# Substitutions in a minibinder against HypA

The target is hydrogenase maturation factor HypA from Chitinophaga.

Target sequence: MHELSIVMGIIDVVTEYAKGAPVKEVTLDIGCLTTIEMFAFDMAWKQAIKGTLLEKATLDINRIAGSAVCLECGNEFAITEVYDACTGCGSHLIHIAKGKELKVRSLIIF

Starting binder: NKFGESKSEYLKEVMQRMRAWMKKKGIDPKGPPSEEEAKEMVKELLEITGDKEITLVILFELYPFYSKELYERFRKIVEEQ

Modelled complex:
Amino acid sequence: MHELSIVMGIIDVVTEYAKGAPVKEVTLDIGCLTTIEMFAFDMAWKQAIKGTLLEKATLDINRIAGSAVCLECGNEFAITEVYDACTGCGSHLIHIAKGKELKVRSLIIF
Amino acid sequence: NKFGESKSEYLKEVMQRMRAWMKKKGIDPKGPPSEEEAKEMVKELLEITGDKEITLVILFELYPFYSKELYERFRKIVEEQ
């Protein structure tokens, strides 16, 4: 699993953006179609923030549901797996519109 | 310090060392370790990190699969140190 590596990448980005200021709150967008195991992510986050500018930060995670647009029929539909077929025509030729997010939405410094 | 300049860099280096050590020991991460292998892994990694909690997080990261059973096995061994 790569949750620790993902967490460390996020901490690096937040640390760079905070420019040496201690961080009070971090808000993340994490899509539900990512392969991130949230138990492992939360465990890794708790340990990785120790001794960093984020040590006292609260973490808020927005889980973003999967959605797709069928490239064959134009149907817009919810998905739970990246390999789901169009609910309208059964095609697997789809564009995933939401659910793959992995980004820092905002941070707040003290 | 050289490993503490970035926590991300430190953790990547520790994982690289552990993967090399596992290869030398013949411990294949594609399947769960034996009880003896798990104890050796905990001992080696705890010696490197000096921290039970980060040791547990790294042990879980070394495997390409998620397993609550494997996590609980490592957790119990770490607690016993």

All structures and binding outcomes here are computed predictions, not measurements.

## Binder helices 1 and 3

The first variant is K7R+I54T. Binder Lys7, in helix 1, hydrogen-bonds to the target backbone at Gln47, Ala48 and Lys50, while Ile54, in helix 3, grazes target Gln47. Against the starting design, the pair likely wins on binding and becomes the reference.

Arg7 keeps the bond to target Gln47 and lies against Ala48 and the like-charged Lys50. Thr54 adds a hydrogen bond to target Gln47, a plausible benefit, though either substitution could be responsible.

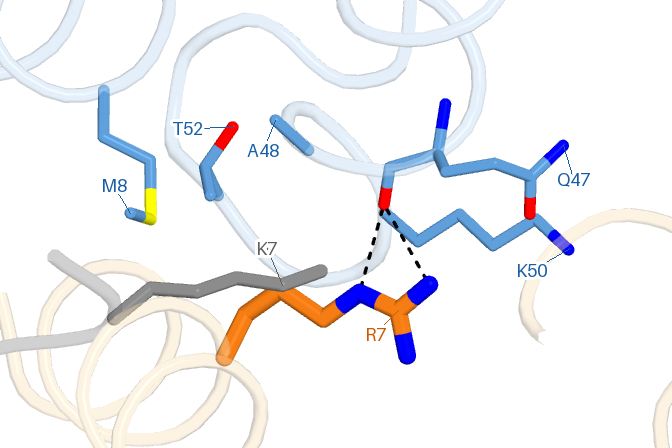
K7R beside target Gln47, Ala48 and Lys50, with the old side chain gray, the new one orange and target residues blue. Dashes in these pictures mark polar contacts in a single prediction; the text counts only contacts that most of the models share.

R7K+E53D+E61D restores the lysine and shortens two helix 3 glutamates. Binder Arg7 and Glu53 hydrogen-bond to target Gln47, while Glu61 bonds to target His2, Ser5 and the backbone from Glu3 to Ser5. The model suggests these substitutions lower affinity sharply. No reliable binding mode emerges. Glu61 appears to cap the target's N-terminal helix, and aspartate may fall short of its exposed amides, but that change is not isolated.

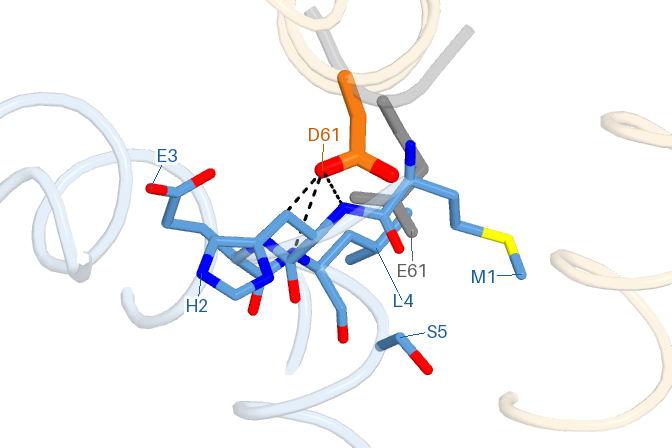
E61D beside target residues Met1 to Ser5.

In F3Y+S8Q+E61S, binder Glu61 changes along with Phe3, which rests on target Gly51 and Thr52, and Ser8, which brushes target Met8. In sum, the change is predicted to be neutral, and the reference stays.

Tyr3 shifts to target Gly20 and Leu53, and Gln8 hydrogen-bonds to target Asp12 and the Met8 backbone. Ser61 loses the cap but touches target Leu4 and makes a backbone bond with Met1. Gains and losses may cancel.

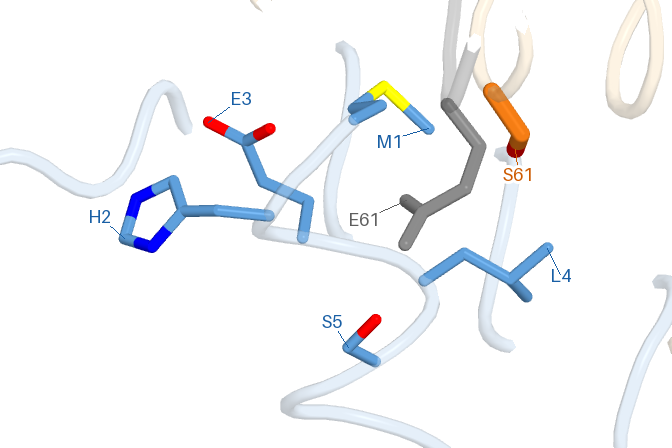
E61S with target His2, Glu3, Leu4 and Ser5.

R7N+Y63V replaces binder Arg7, which lies on target Ala48 and Lys50, and loop residue Tyr63, which hardly reaches target Met1. Against the reference, it likely loses on binding. Asn7 bonds to the target backbone at Ala48 and Lys50, and Val63 remains marginal. The arginine's packing is gone, as is a salt bridge from binder Asp51 to target Lys50, and either loss could matter.

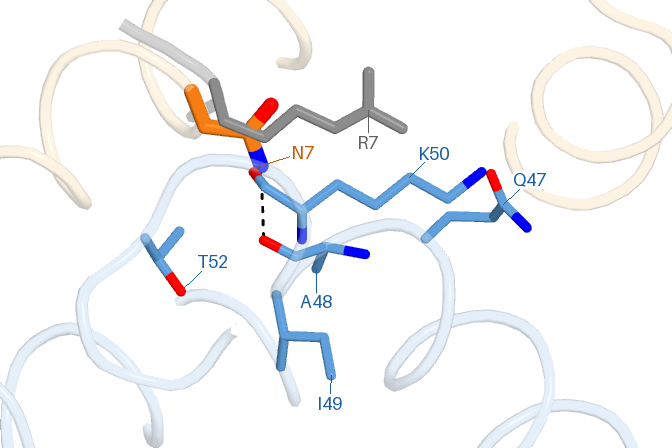
R7N near target Gln47, Ala48, Ile49 and Lys50.

R7N alone removes the same arginine while keeping binder Tyr63. Per the model, it probably lowers affinity. Asn7 still meets target Gln47 and Lys50, but the packing on Ala48 and the salt bridge from binder Asp51 disappear again. The asparagine therefore seems sufficient to explain the previous result.

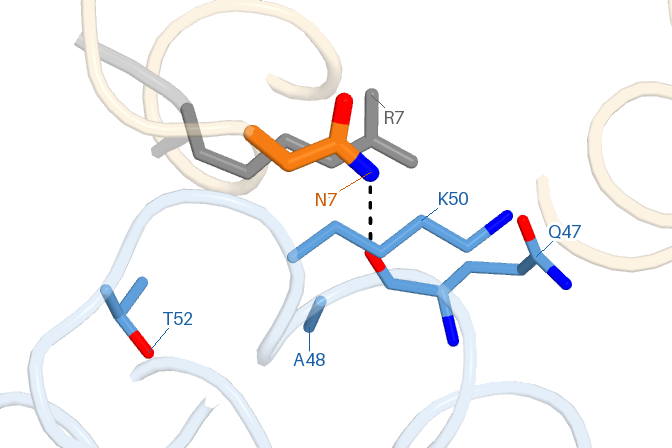
R7N with target Gln47, Ala48, Lys50 and Thr52.

E53F+T54I+F60H alters helix 3, where binder Glu53 and Thr54 hydrogen-bond to target Gln47 and Phe60 covers target Met43. The predicted verdict is a large setback. The binder can no longer be placed with confidence, perhaps because polar Gln47 now faces hydrophobic partners while nonpolar Met43 faces a more polar one.

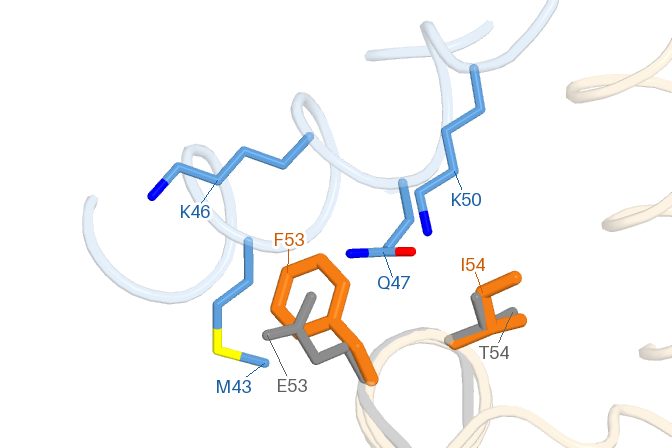
E53F+T54I laid onto the reference pose, near target Met43, Lys46 and Gln47.

E61F changes only the binder glutamate that bonds to target His2, Ser5 and the neighboring backbone. Compared with the reference, it likely binds far more weakly. No dependable complex is predicted. A phenyl ring cannot replace those hydrogen bonds, but since a serine-bearing variant tied, its bulk and hydrophobicity may matter as well as the missing cap.

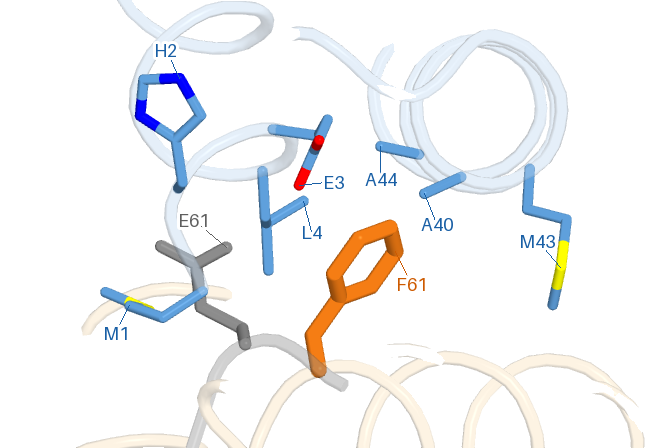
E61F among target His2, Leu4, Ala40 and Met43.

## Binder helix 1 and the loop after helix 3

R7M+L11D+P64H replaces binder Arg7, bonded to the target Gln47 backbone; Leu11, resting on target Met8 and Ala48; and Pro64, whose backbone bonds to that of target Met1. The computed affinity drops steeply. The model finds no convincing arrangement of the two chains. Burying aspartate in a nonpolar patch is a likely cost, although the other substitutions may contribute.

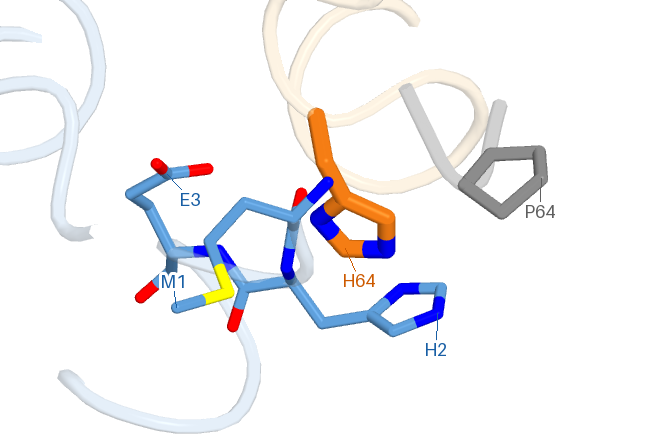
P64H laid onto the reference pose, beside target Met1, His2 and Glu3.

L11V+Y66R changes that same leucine over target Met8 and Ala48, together with binder Tyr66, which leans on target Glu37. Overall, a major setback is predicted. The binder's position becomes uncertain, even though arginine might have paired with the glutamate. Valine's shorter reach or the loss of the aromatic ring could each be the cause.

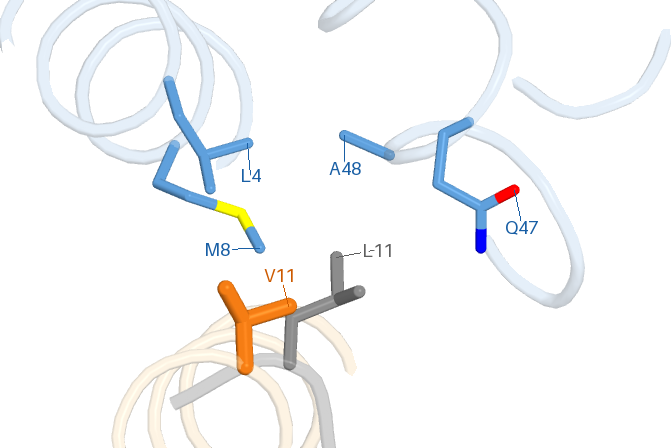
L11V among target Leu4, Met8, Gln47 and Ala48.

R7N+S8I+Y63V revisits binder Arg7, against target Ala48 and Lys50, and Tyr63, near target Met1, and also replaces Ser8, which only skims target Met8. Against the reference, it likely wins on binding, and all three substitutions are carried forward.

Ile8 nestles against target Met8, Ile11 and Ala48, while binder Leu11 moves to target Leu4 and Gln47. Asn7 bonds to the target Gln47 backbone, and Val63 stays peripheral. Because R7N+Y63V lost without it, S8I earns the credit, probably for covering a hydrophobic patch that serine left open.

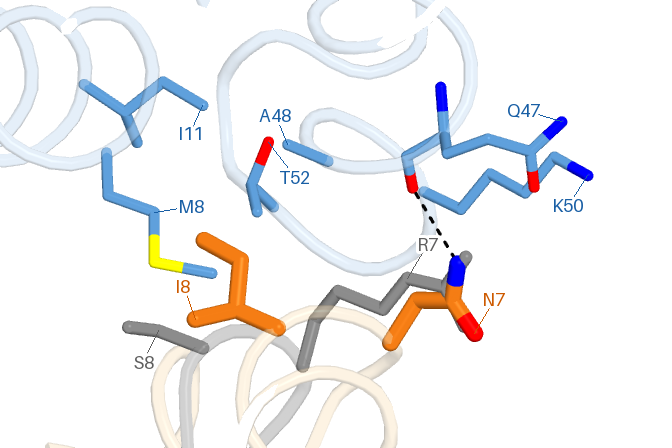
R7N+S8I with target Met8, Ile11, Gln47 and Ala48.

I8K+F65D replaces binder Ile8, seated in that patch, and Phe65, which has no persistent target contact. Per the model, affinity probably falls a long way. Lys8 keeps target Met8 and forms a salt bridge with Asp12 but leaves Ile11 and Ala48, and Asp65 merely grazes target Met1. The ion pair may be poor compensation for nonpolar packing, though F65D could also unsettle the binder's loop.

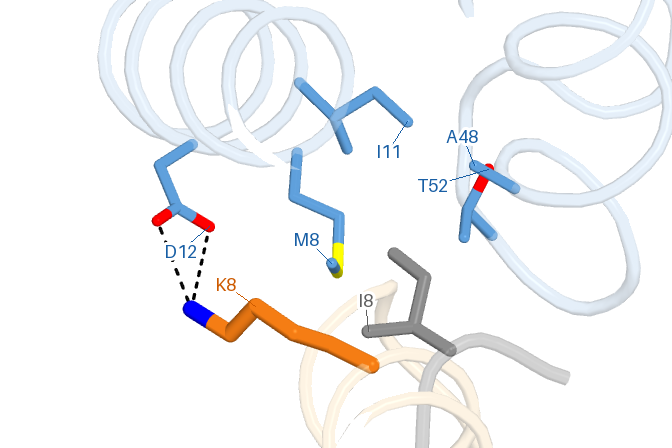
I8K beside target Met8, Ile11, Asp12 and Ala48.

## Around target Gln47, Glu37 and Met8

Next is E53Q+Y66H. Binder Glu53 now forms a salt bridge with target Lys46, bonds to Gln47 and touches Met43, while Tyr66 lies against target Met1 and hydrogen-bonds to Glu37. On balance, the prediction is a setback. Gln53 makes only glancing contact, and His66 holds target Met1 but releases Glu37. Losing either the charge pair or the tyrosine's reach could explain it.

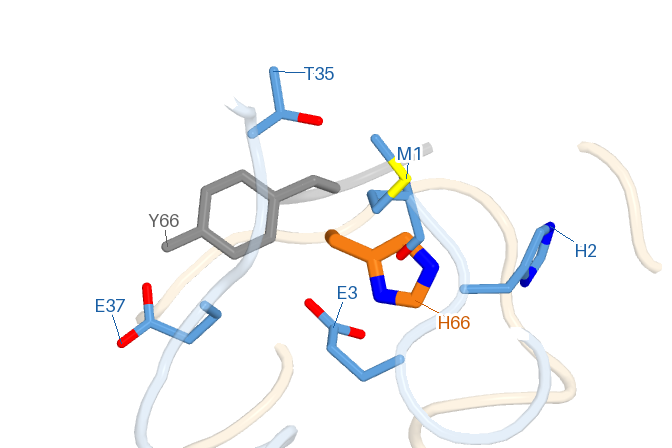
Y66H near target Met1, Glu3 and Glu37.

N7D exchanges amide for carboxylate at binder Asn7, which bonds to the target Gln47 backbone and rests against Lys50. Relative to the reference, it likely loses heavily on binding. No trustworthy docked structure results, despite the positive lysine nearby. Lysine, arginine and asparagine side chains can all donate hydrogen bonds to backbone carbonyls, whereas aspartate cannot and is probably repelled by them.

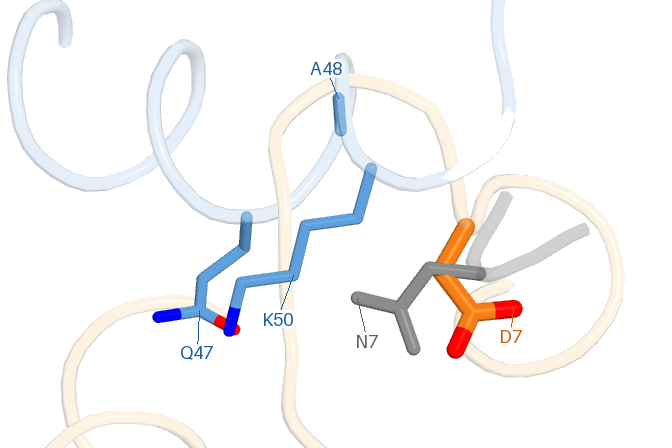
N7D laid onto the reference pose, beside target Gln47, Ala48 and Lys50.

Y71V lies in helix 4, where binder Tyr71 hydrogen-bonds to target Glu3 and the Met1 backbone and contacts Glu37, Phe39 and Ala40. Per the model, it probably boosts affinity, and it becomes the reference.

Val71 touches just target Met1 and Phe39, while binder Phe60 moves from target Ala40 onto Met1 and Met43, and binder Leu11 regains target Met8. The smaller side chain may let the surrounding hydrophobic surfaces settle together, outweighing the lost hydrogen bonds.

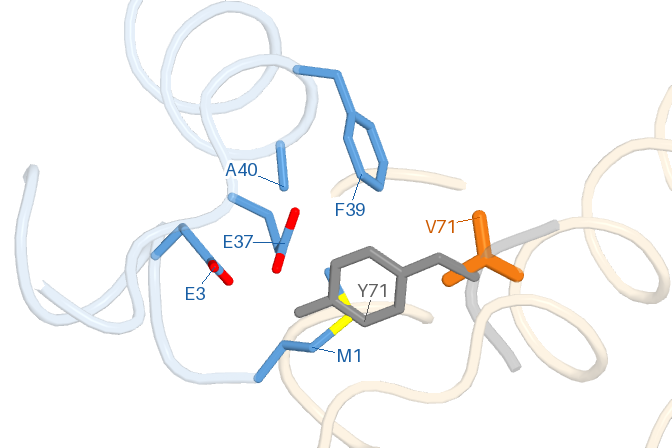
Y71V among target Met1, Glu3, Glu37 and Phe39.

K12F replaces binder Lys12, which runs alongside target Met8. The predicted result is a severe setback. The model no longer settles on a complex, and the contacts do not explain why, since phenylalanine ordinarily packs well with methionine.

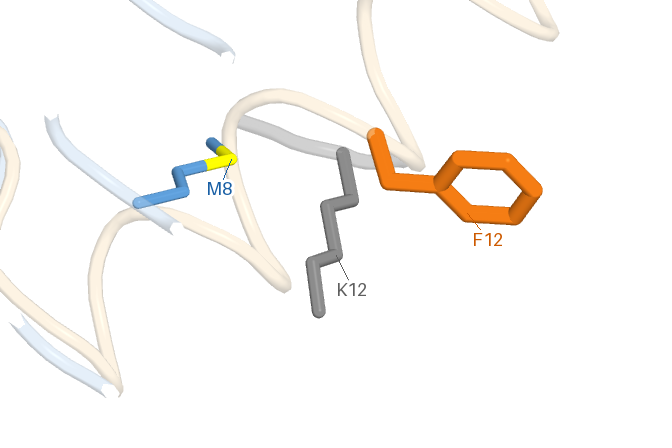
K12F laid onto the reference pose, next to target Met8.

S6E+Y66S changes two binder loop residues: Ser6, at the fringe of target Lys50, Gly51 and Thr52, and Tyr66, which covers target Met1, Glu37 and Phe39. Against the reference, it likely loses on binding by a wide margin. Glu6 finds no lasting partner, and Ser66 scarcely reaches the target. Binder Asn7 and Ile8 also let go of target Lys50 and Ile11, respectively, so the damage may come from both sites.

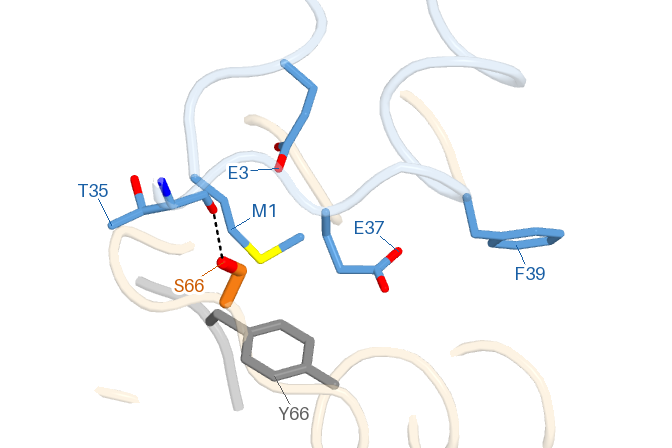
Y66S near target Met1, Glu37 and Phe39.

N7Q+L11S+R75V replaces binder Asn7, bonded to the target backbone at Gln47 and Lys50; Leu11, against target Met8, Gln47 and Ala48; and Arg75, which lightly touches target Phe39 and Met43. The model points to much lower affinity. It gives no credible bound position. Serine would give up the leucine's nonpolar packing, a reasonable suspect, though the three effects cannot be separated.

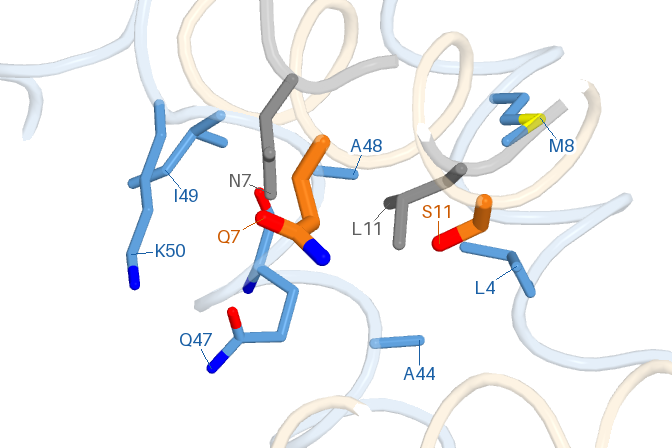
N7Q+L11S laid onto the reference pose, with target Met8, Gln47, Ala48 and Lys50.

## The whole interface

The best design is the reference established by Y71V, which differs from the start by K7N+S8I+I54T+Y63V+Y71V. It is predicted to bind far better than the start, with a confidently modelled interface.

Final binder: NKFGESNIEYLKEVMQRMRAWMKKKGIDPKGPPSEEEAKEMVKELLEITGDKETTLVILFELVPFYSKELVERFRKIVEEQ

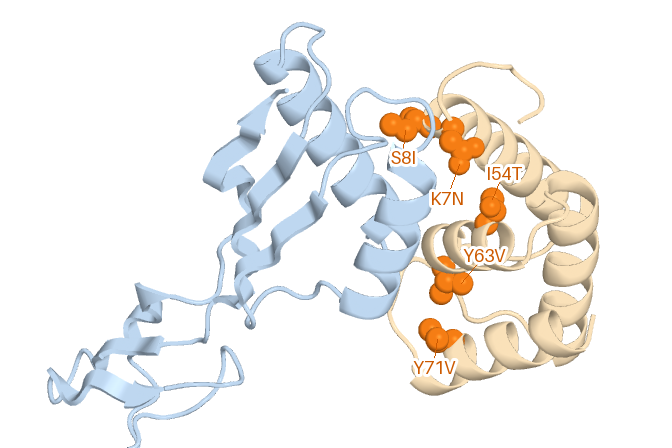
The final complex, with the target pale blue, the binder pale orange and the side chains that differ from the start as orange spheres.

The predictions favor a hydrophobic center. On helix 1, binder Ile8 and Leu11 cover the target surface around Met8, Ile11 and Ala48, with the clearest evidence for isoleucine at position 8. On helix 3, Leu56, Val57 and Phe60 gather around target Met43. Beside target Met1 and Phe39, the preference is for tyrosine at binder position 66 but the smaller valine at 71.

Around that center, they favor polar side chains matched to the target's backbone: a hydrogen-bond donor at binder position 7, and glutamate at 61 to accept bonds from the start of the target's first helix. Asparagine serves at 7, although arginine fares better in the only direct comparison. Binder Glu53 and Thr54 supply partners for target Lys46 and Gln47.

The predictions argue directly against aspartate at binder position 7 and phenylalanine at 12 or 61. Less certainly, because these come in combinations, they disfavor lysine at 8, smaller or polar residues at 11, and replacing Glu53 or Tyr66.